Mutating a nanobody against a Janthinobacterium pilus protein domain

The starting design is a nanobody (VHH) that lies against a largely helical surface of the toxin co-regulated pilus biosynthesis protein Q C-terminal domain-containing protein from Janthinobacterium sp. PC23-8.

Target sequence: MPVSFNLEEDARFETSLESLHKSQAVKVINTLQQIQQAAFLWDDFARNFKWQALSITGSDTYPGANALYGFQIVIDDIGTQMEVIGYTYNEQVIVCSIARPA

Starting nanobody: QVQLVESGGGLVQAGGSLRLSCAASGSIVSTYMSGWYRQAPGKQRELVAAILRSGSTYYADSVKGRFTISRDNAKNTVYLQMNSLKPGDTAVYYCNLFVASSRSGNTYWGQGTQVTVSS

Co-folded model of the target and the binder:
Amino acid sequence: MPVSFNLEEDARFETSLESLHKSQAVKVINTLQQIQQAAFLWDDFARNFKWQALSITGSDTYPGANALYGFQIVIDDIGTQMEVIGYTYNEQVIVCSIARPA
Amino acid sequence: QVQLVESGGGLVQAGGSLRLSCAASGSIVSTYMSGWYRQAPGKQRELVAAILRSGSTYYADSVKGRFTISRDNAKNTVYLQMNSLKPGDTAVYYCNLFVASSRSGNTYWGQGTQVTVSS
Repeated sequence: MPVSFNLEEDARFETSLESLHKSQAVKVINTLQQIQQAAFLWDDFARNFKWQALSITGSDTYPGANALYGFQIVIDDIGTQMEVIGYTYNEQVIVCSIARPA
Repeated sequence: QVQLVESGGGLVQAGGSLRLSCAASGSIVSTYMSGWYRQAPGKQRELVAAILRSGSTYYADSVKGRFTISRDNAKNTVYLQMNSLKPGDTAVYYCNLFVASSRSGNTYWGQGTQVTVSS
């Protein structure tokens, strides 16, 4: 199945968006939508967006999650990167936060 | 099954206003984030406005200060008020619900509503 995102299951995603500059928040949402519309298979998604398991800090607060993962998106023409944090559940990526650029 | 019907488009002179409506089936407007998108000929579909479940709103830079997204949960309808329209706003406008229902219905796009802004 192609990669799809769930932006609503974990309430922290909306909180994370509200911490960004509003112009960046729009670009994040648009970029995730465009990735989903491109219908990446998982291997292609993982390679293109650097899907990686993150260090687990000893919490299983996420339903059904075995690990937190990060992936990277570029949200504008000047190359602004954001790290998206989430986990897999029911064959979707449940997005739980957006990290500001390092 | 989610059904979304866009309306309110038309031909308008530059500087004019239009109000777009997106009527949804069921009580889903308050359940999901909603967005208005547009697609001009030869361009990718782009998000122009979003409204979160919390009511927070977001706008693309090209429309900020001119467009206002809102919703009426009782009518299960999302609106886009477009003021100070410019010829560059000419596009087909679509509404969509973000993502949670998208595993089975993510590609649900209606016919859209045409907005044409003449100079």

Residues are numbered sequentially along each chain, with no antibody numbering scheme. The binder's CDR2 meets two target glutamates, E14 and E18, and extends to K22, A25 and V26. CDR1 lies over the target loop around L7 and E8, while framework residues rest on target I29, N30 and Q33. CDR3 contributes F98, against target I29.

Structures and outcomes alike are computational: each verdict rests on a predicted interface, with nothing measured in the laboratory. Each variant is made from and compared with the baseline, the best design up to that point.

1. Y58R is predicted to impair binding severely. The CDR2 tyrosine lies against target K22, A25 and V26, whereas the arginine variant has no reliable placement on the target. Losing a ring from this mostly nonpolar patch, and bringing a positive charge beside a lysine, probably both count against it. The baseline is unchanged.

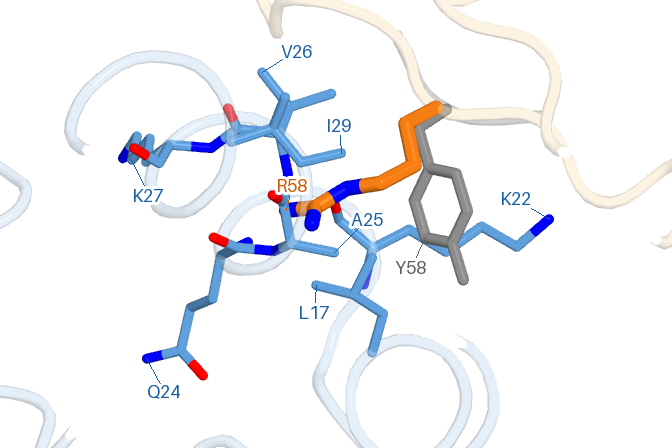
Y58R overlaid on the baseline pose near target K22, A25 and V26, with the old side chain gray, the new one orange and target residues blue. Throughout, dashed lines are the polar contacts of just the one model drawn; the text counts only contacts that most of the models share.

2. L52R also brings a large predicted loss of binding and is discarded. In CDR2, L52 rests against target E14 and E18; with arginine, the complex cannot be modelled with confidence. Although a positive charge might seem suited to two glutamates, the space may admit only a more compact side chain.

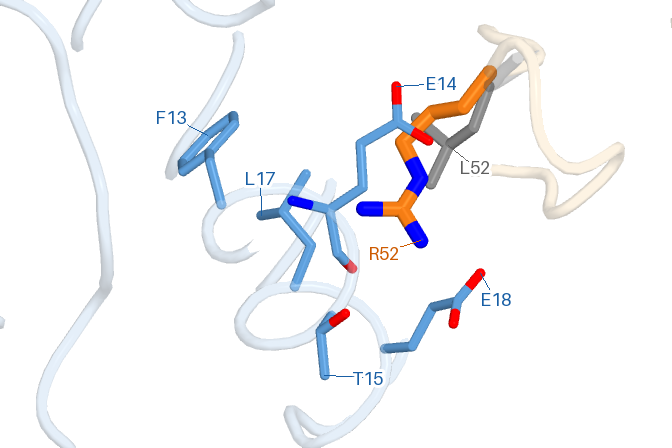
L52R overlaid on the baseline pose, beside target E14, L17 and E18.

3. S102R is predicted to improve binding greatly. The CDR3 serine has no consistent partner, and the arginine only grazes target N90 and Q92. The nanobody shifts, bringing its M33 against target I29 and its S56 against E18. Binder Y32 loses its packing on target E8, M33 its backbone hydrogen bond to E8, and F98 its contact with I29. Arginine's reach may favor the new pose, but its light contacts hardly explain so large a gain. S102R is carried forward.

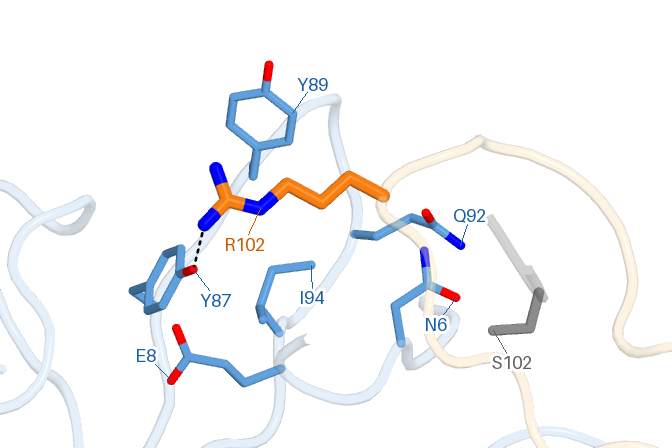
S102R with the old binder overlaid on the new pose, near target N6, E8, Y89 and Q92.

4. With Y32I+Y58F, binding is predicted to improve. In CDR1, Y32 no longer has a steady contact, whereas isoleucine reaches target L7, E9 and E14. F58, lacking tyrosine's hydroxyl, keeps target K22 and A25 and exchanges V26 for L17. Binder L52 also reaches L17, and the backbone of framework R45 gains hydrogen bonds to target Q33 and Q34. Better nonpolar packing is a plausible cause, though neither mutation can be credited alone. Both enter the baseline.

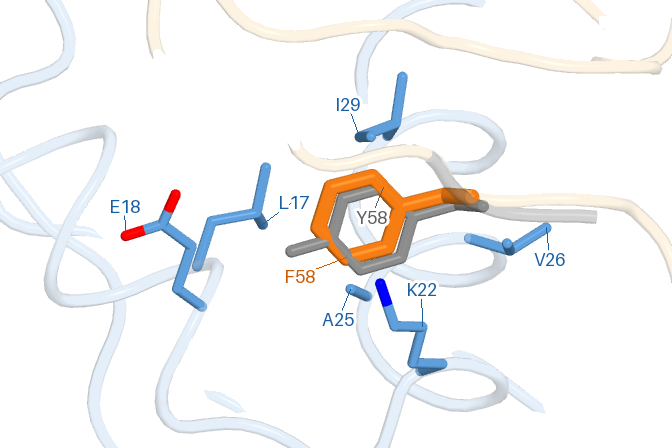
Y58F among target L17, K22, A25 and V26.

5. I32D is predicted to improve binding further. Aspartate gives up isoleucine's packing on target L7, E9 and E14, and merely brushes L7. As the pose shifts, binder R53 gains contact with target L7 and a hydrogen bond to the E8 backbone. Binder M33 trades target I29 for E14, and R45 loses its two backbone hydrogen bonds. The benefit therefore seems indirect, arising from how neighboring residues settle. The baseline now carries D32, F58 and R102.

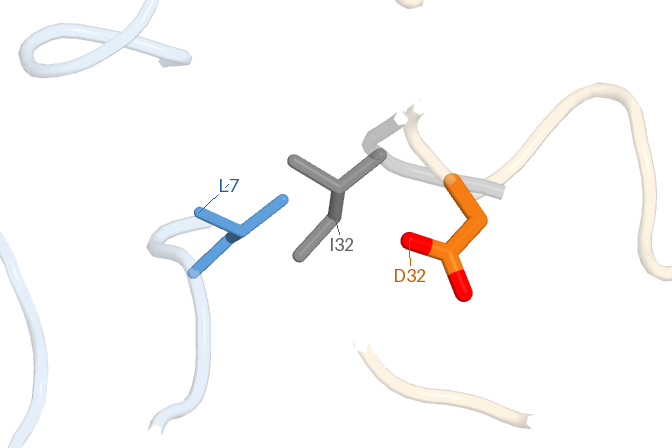
I32D beside target L7, with the old binder overlaid on the new pose.

6. F58L+R102T sharply impairs predicted binding and is not kept. In the current baseline, F58 touches target E18, K22 and A25, and R102 lies against target S4 and Q36. Leucine loses E18, and threonine finds no lasting partner. The altered pose also puts binder D32 near the like charge of target E8 and breaks the hydrogen bond from binder N96 to target Q33. This pair alone cannot apportion the loss.

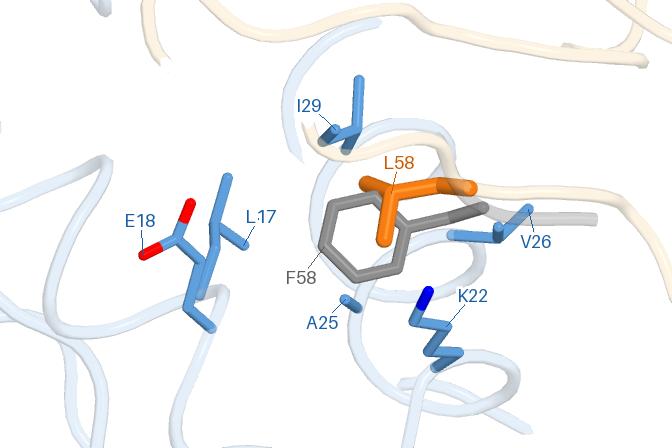
F58L near target E18, K22 and A25.

7. For F98R+R102P, the prediction is much weaker binding, so the baseline stays. F98 normally sits among target F5, L7 and L32 and makes a backbone hydrogen bond to Q36, which binder R102 also touches. The variant yields no dependable pose. A charge in that hydrophobic cluster could be responsible, as could a proline that removes arginine's reach and constrains CDR3.

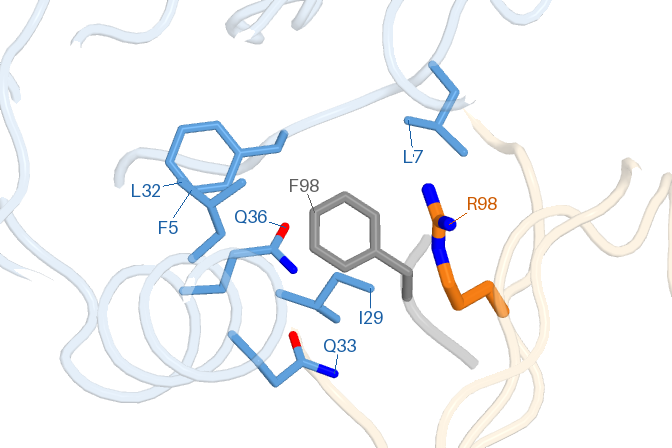
F98R overlaid on the baseline pose, among target F5, L7, L32 and Q36.

8. F58H is predicted to impair binding greatly and is dropped. Phenylalanine's packing on target E18, K22 and A25 gives way to an uncertain placement of the whole nanobody. Histidine is aromatic but smaller and more polar, which suggests that a ring alone is insufficient here.

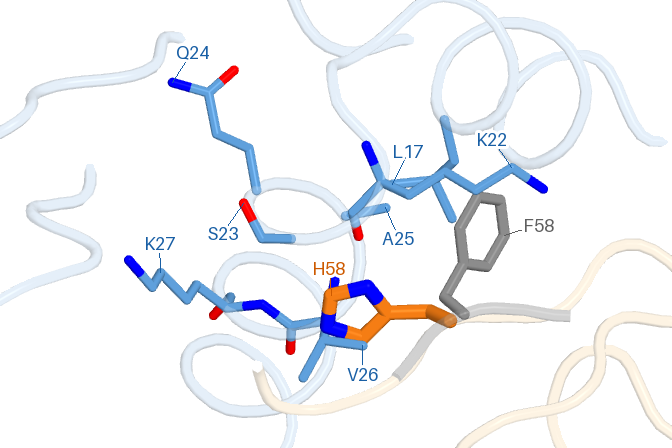
F58H overlaid on the baseline pose, near target L17, K22 and A25.

9. F58L on its own causes a steep fall in predicted binding and is set aside. Leucine again keeps target K22 and A25 but loses E18. The pose shifts and CDR3 loosens: F98 loses its backbone hydrogen bond to target Q36, V99 leaves target L7, and R102 leaves target S4. The flat phenyl ring may thus help orient the entire binder in a way that a branched side chain cannot.

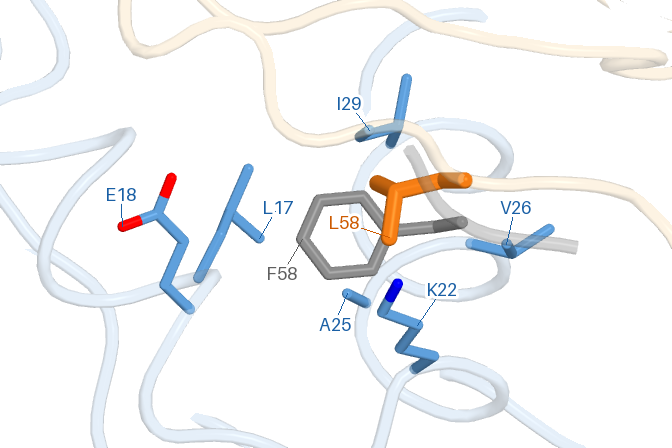
F58L with target L17, E18, K22 and A25.

10. The reversion R102S is predicted to impair binding heavily. Serine retains neither of arginine's contacts with target S4 and Q36. Hydrogen bonds from the binder's F98 backbone to target Q36 and from its W109 to target Q37 also disappear, and new packing by F58 and W109 apparently fails to compensate. Together with variant 3, this suggests that arginine helps seat CDR3, and R102 stays.

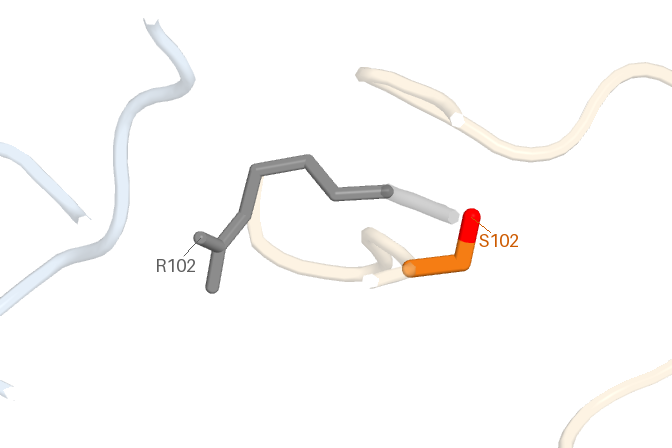
R102S with the old binder overlaid on the new pose and no target residue close enough to draw.

11. S54H leaves predicted binding far weaker and is rejected. The CDR2 serine hydrogen-bonds to target E18, whereas histidine lies against E14 instead. Nearby, binder L52 loses its packing on E18, and R53 on E14. A small hydroxyl group seems to suit the carboxylate, while a ring may unsettle the loop around it.

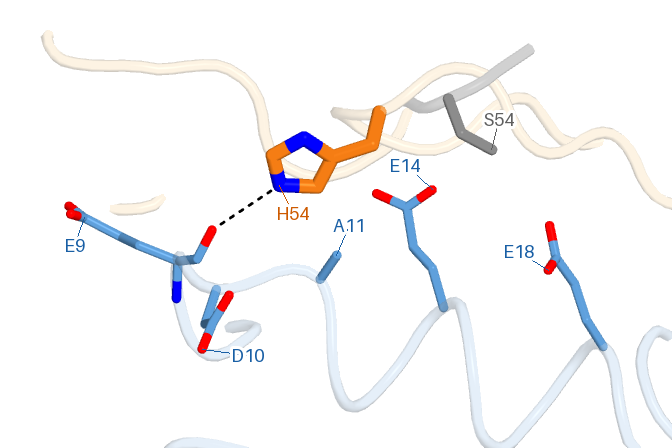
S54H near target A11, E14 and E18.

12. F58W is predicted to impair binding severely, and phenylalanine is retained. No trustworthy pose replaces the one in which F58 covers target E18, K22 and A25. The indole may be too bulky. Taken with arginine, histidine and leucine, this points to a site suited to a single six-membered ring, as in phenylalanine or tyrosine.

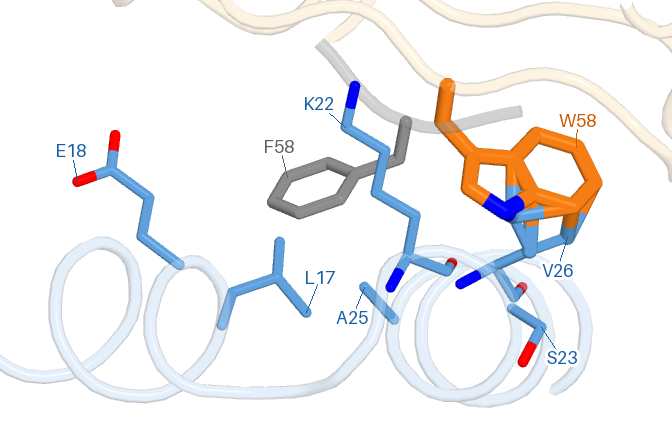
F58W among target E18, K22, A25 and V26.

13. With F98H+R102K, predicted binding drops substantially, and neither mutation is kept. H98 holds on to target L7 but loses F5, L32 and the bond to Q36. K102 leaves target S4 and Q36 and only skims E8, Y87 and Y89 in a shifted pose. Preserving the positive charge does not rescue this pair, although lysine cannot be judged apart from the loss of the phenyl ring.

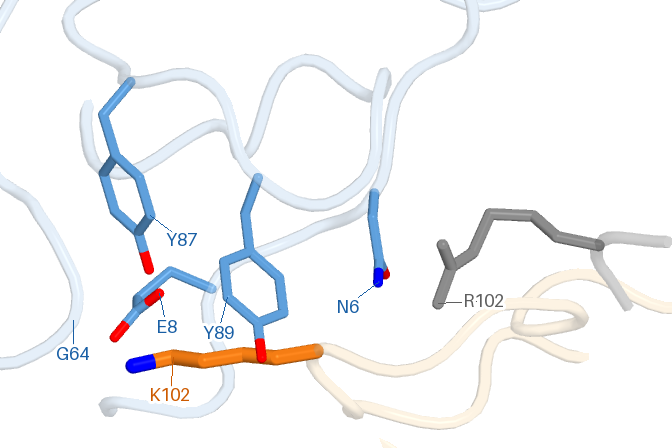
R102K with the old binder overlaid on the new pose, near target E8, Y87 and Y89.

14. S56R is predicted to impair binding strongly, leaving the baseline as it is. In CDR2, S56 both touches and hydrogen-bonds to target E18; the arginine variant cannot be placed reliably. As at binder position 52, fit appears to matter more than an opposite charge.

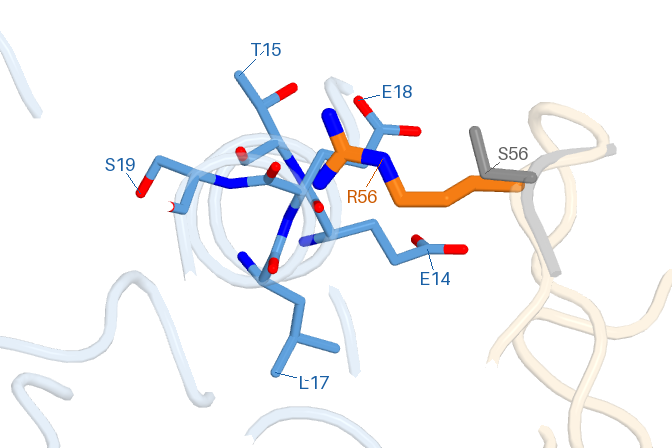
S56R overlaid on the baseline pose, beside target E14, T15 and E18.

15. F58H+V99S produces a large predicted impairment and is not adopted. The baseline has F58 on target E18, K22 and A25, and the CDR3 residue V99 on target N6 and L7, but the variant has no well-defined pose. Since F58H alone behaves this way, little can be inferred about V99S.

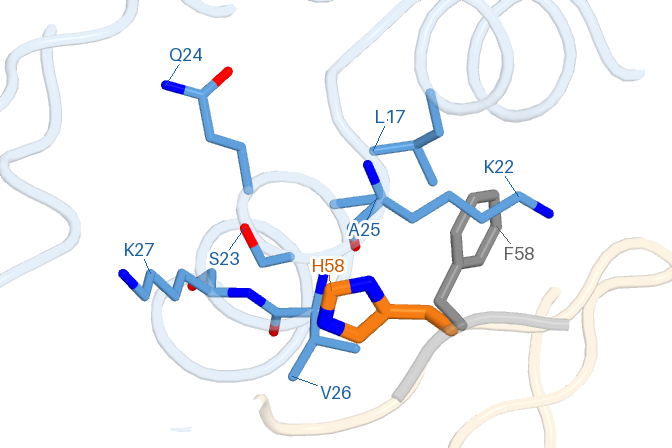
F58H overlaid on the baseline pose, with target K22, A25 and V26.

16. V99F is predicted to weaken binding greatly, so valine remains. Phenylalanine keeps valine's contacts with target N6 and L7 and adds F5. However, binder F98 loses F5 while gaining target I29, and binder M33 loses L7. The larger side chain may compete with its neighbors for the same hydrophobic surface.

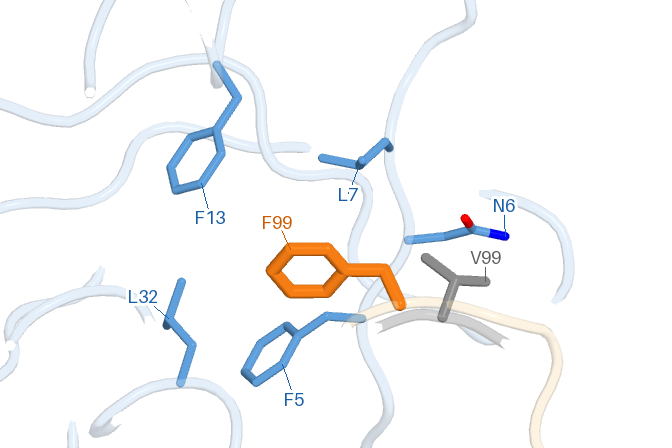
V99F against target F5, N6 and L7.

17. G105E impairs predicted binding by a wide margin and is not retained. This CDR3 glycine lightly touches target P2, Q36 and A39, whereas glutamate makes no steady contact. Elsewhere, binder M33, L52 and R53 lose packing on target E14, E18 and L7, respectively, though M33 and F98 gain other contacts. Glycine's small size or flexibility may matter, but the contacts give no clear explanation.

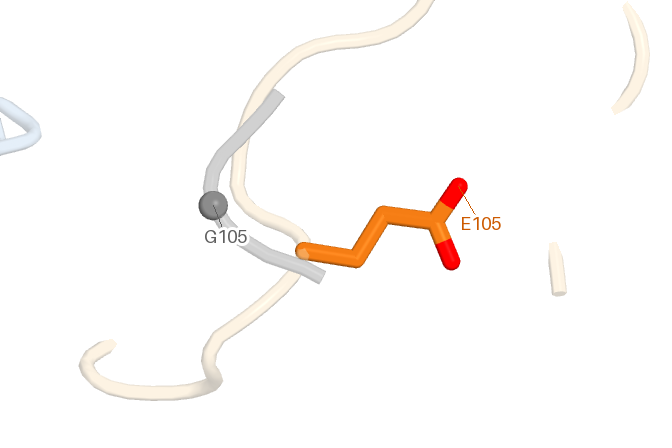
G105E with the old binder overlaid on the new pose and no target residue near enough to show.

The best design overall is variant 5. It differs from the start by Y32D+Y58F+S102R, is predicted to bind far better, and has a confidently modelled interface.

Final nanobody: QVQLVESGGGLVQAGGSLRLSCAASGSIVSTDMSGWYRQAPGKQRELVAAILRSGSTFYADSVKGRFTISRDNAKNTVYLQMNSLKPGDTAVYYCNLFVASRRSGNTYWGQGTQVTVSS

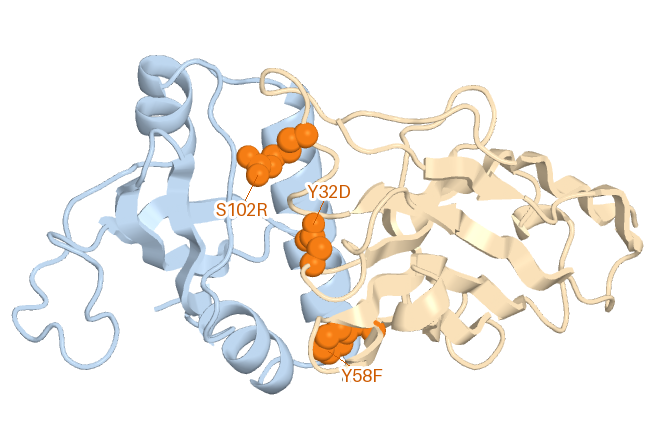
The final complex, with the target pale blue, the binder pale orange and the changed side chains D32, F58 and R102 as orange spheres.

The predictions favor a binder whose CDR2 fits closely around target E14 and E18: leucine at 52, a salt bridge from R53 to E14, and small hydrogen-bonding serines at 54 and 56 for E18. Binder position 58 does best with a six-membered aromatic ring against target K22 and A25. In CDR1, M33 supplies the packing, while position 32 fares better as a barely engaged aspartate than as isoleucine. Framework Y37, L47 and W109 extend the interface along the helical target residues from V26 to Q37, although their requirements are untested.

In CDR3, the predictions favor arginine at 102 near target S4 and Q36, a compact valine at 99 and glycine at 105. Hydrophobic F98 appears suited to target F5, L7 and L32, though it is only ever mutated alongside position 102. The changes to avoid are arginine at binder positions 52 or 56, despite the nearby acids; histidine at 54; a charged, branched, smaller or larger replacement for the ring at 58; and added bulk at 99 or glutamate at 105.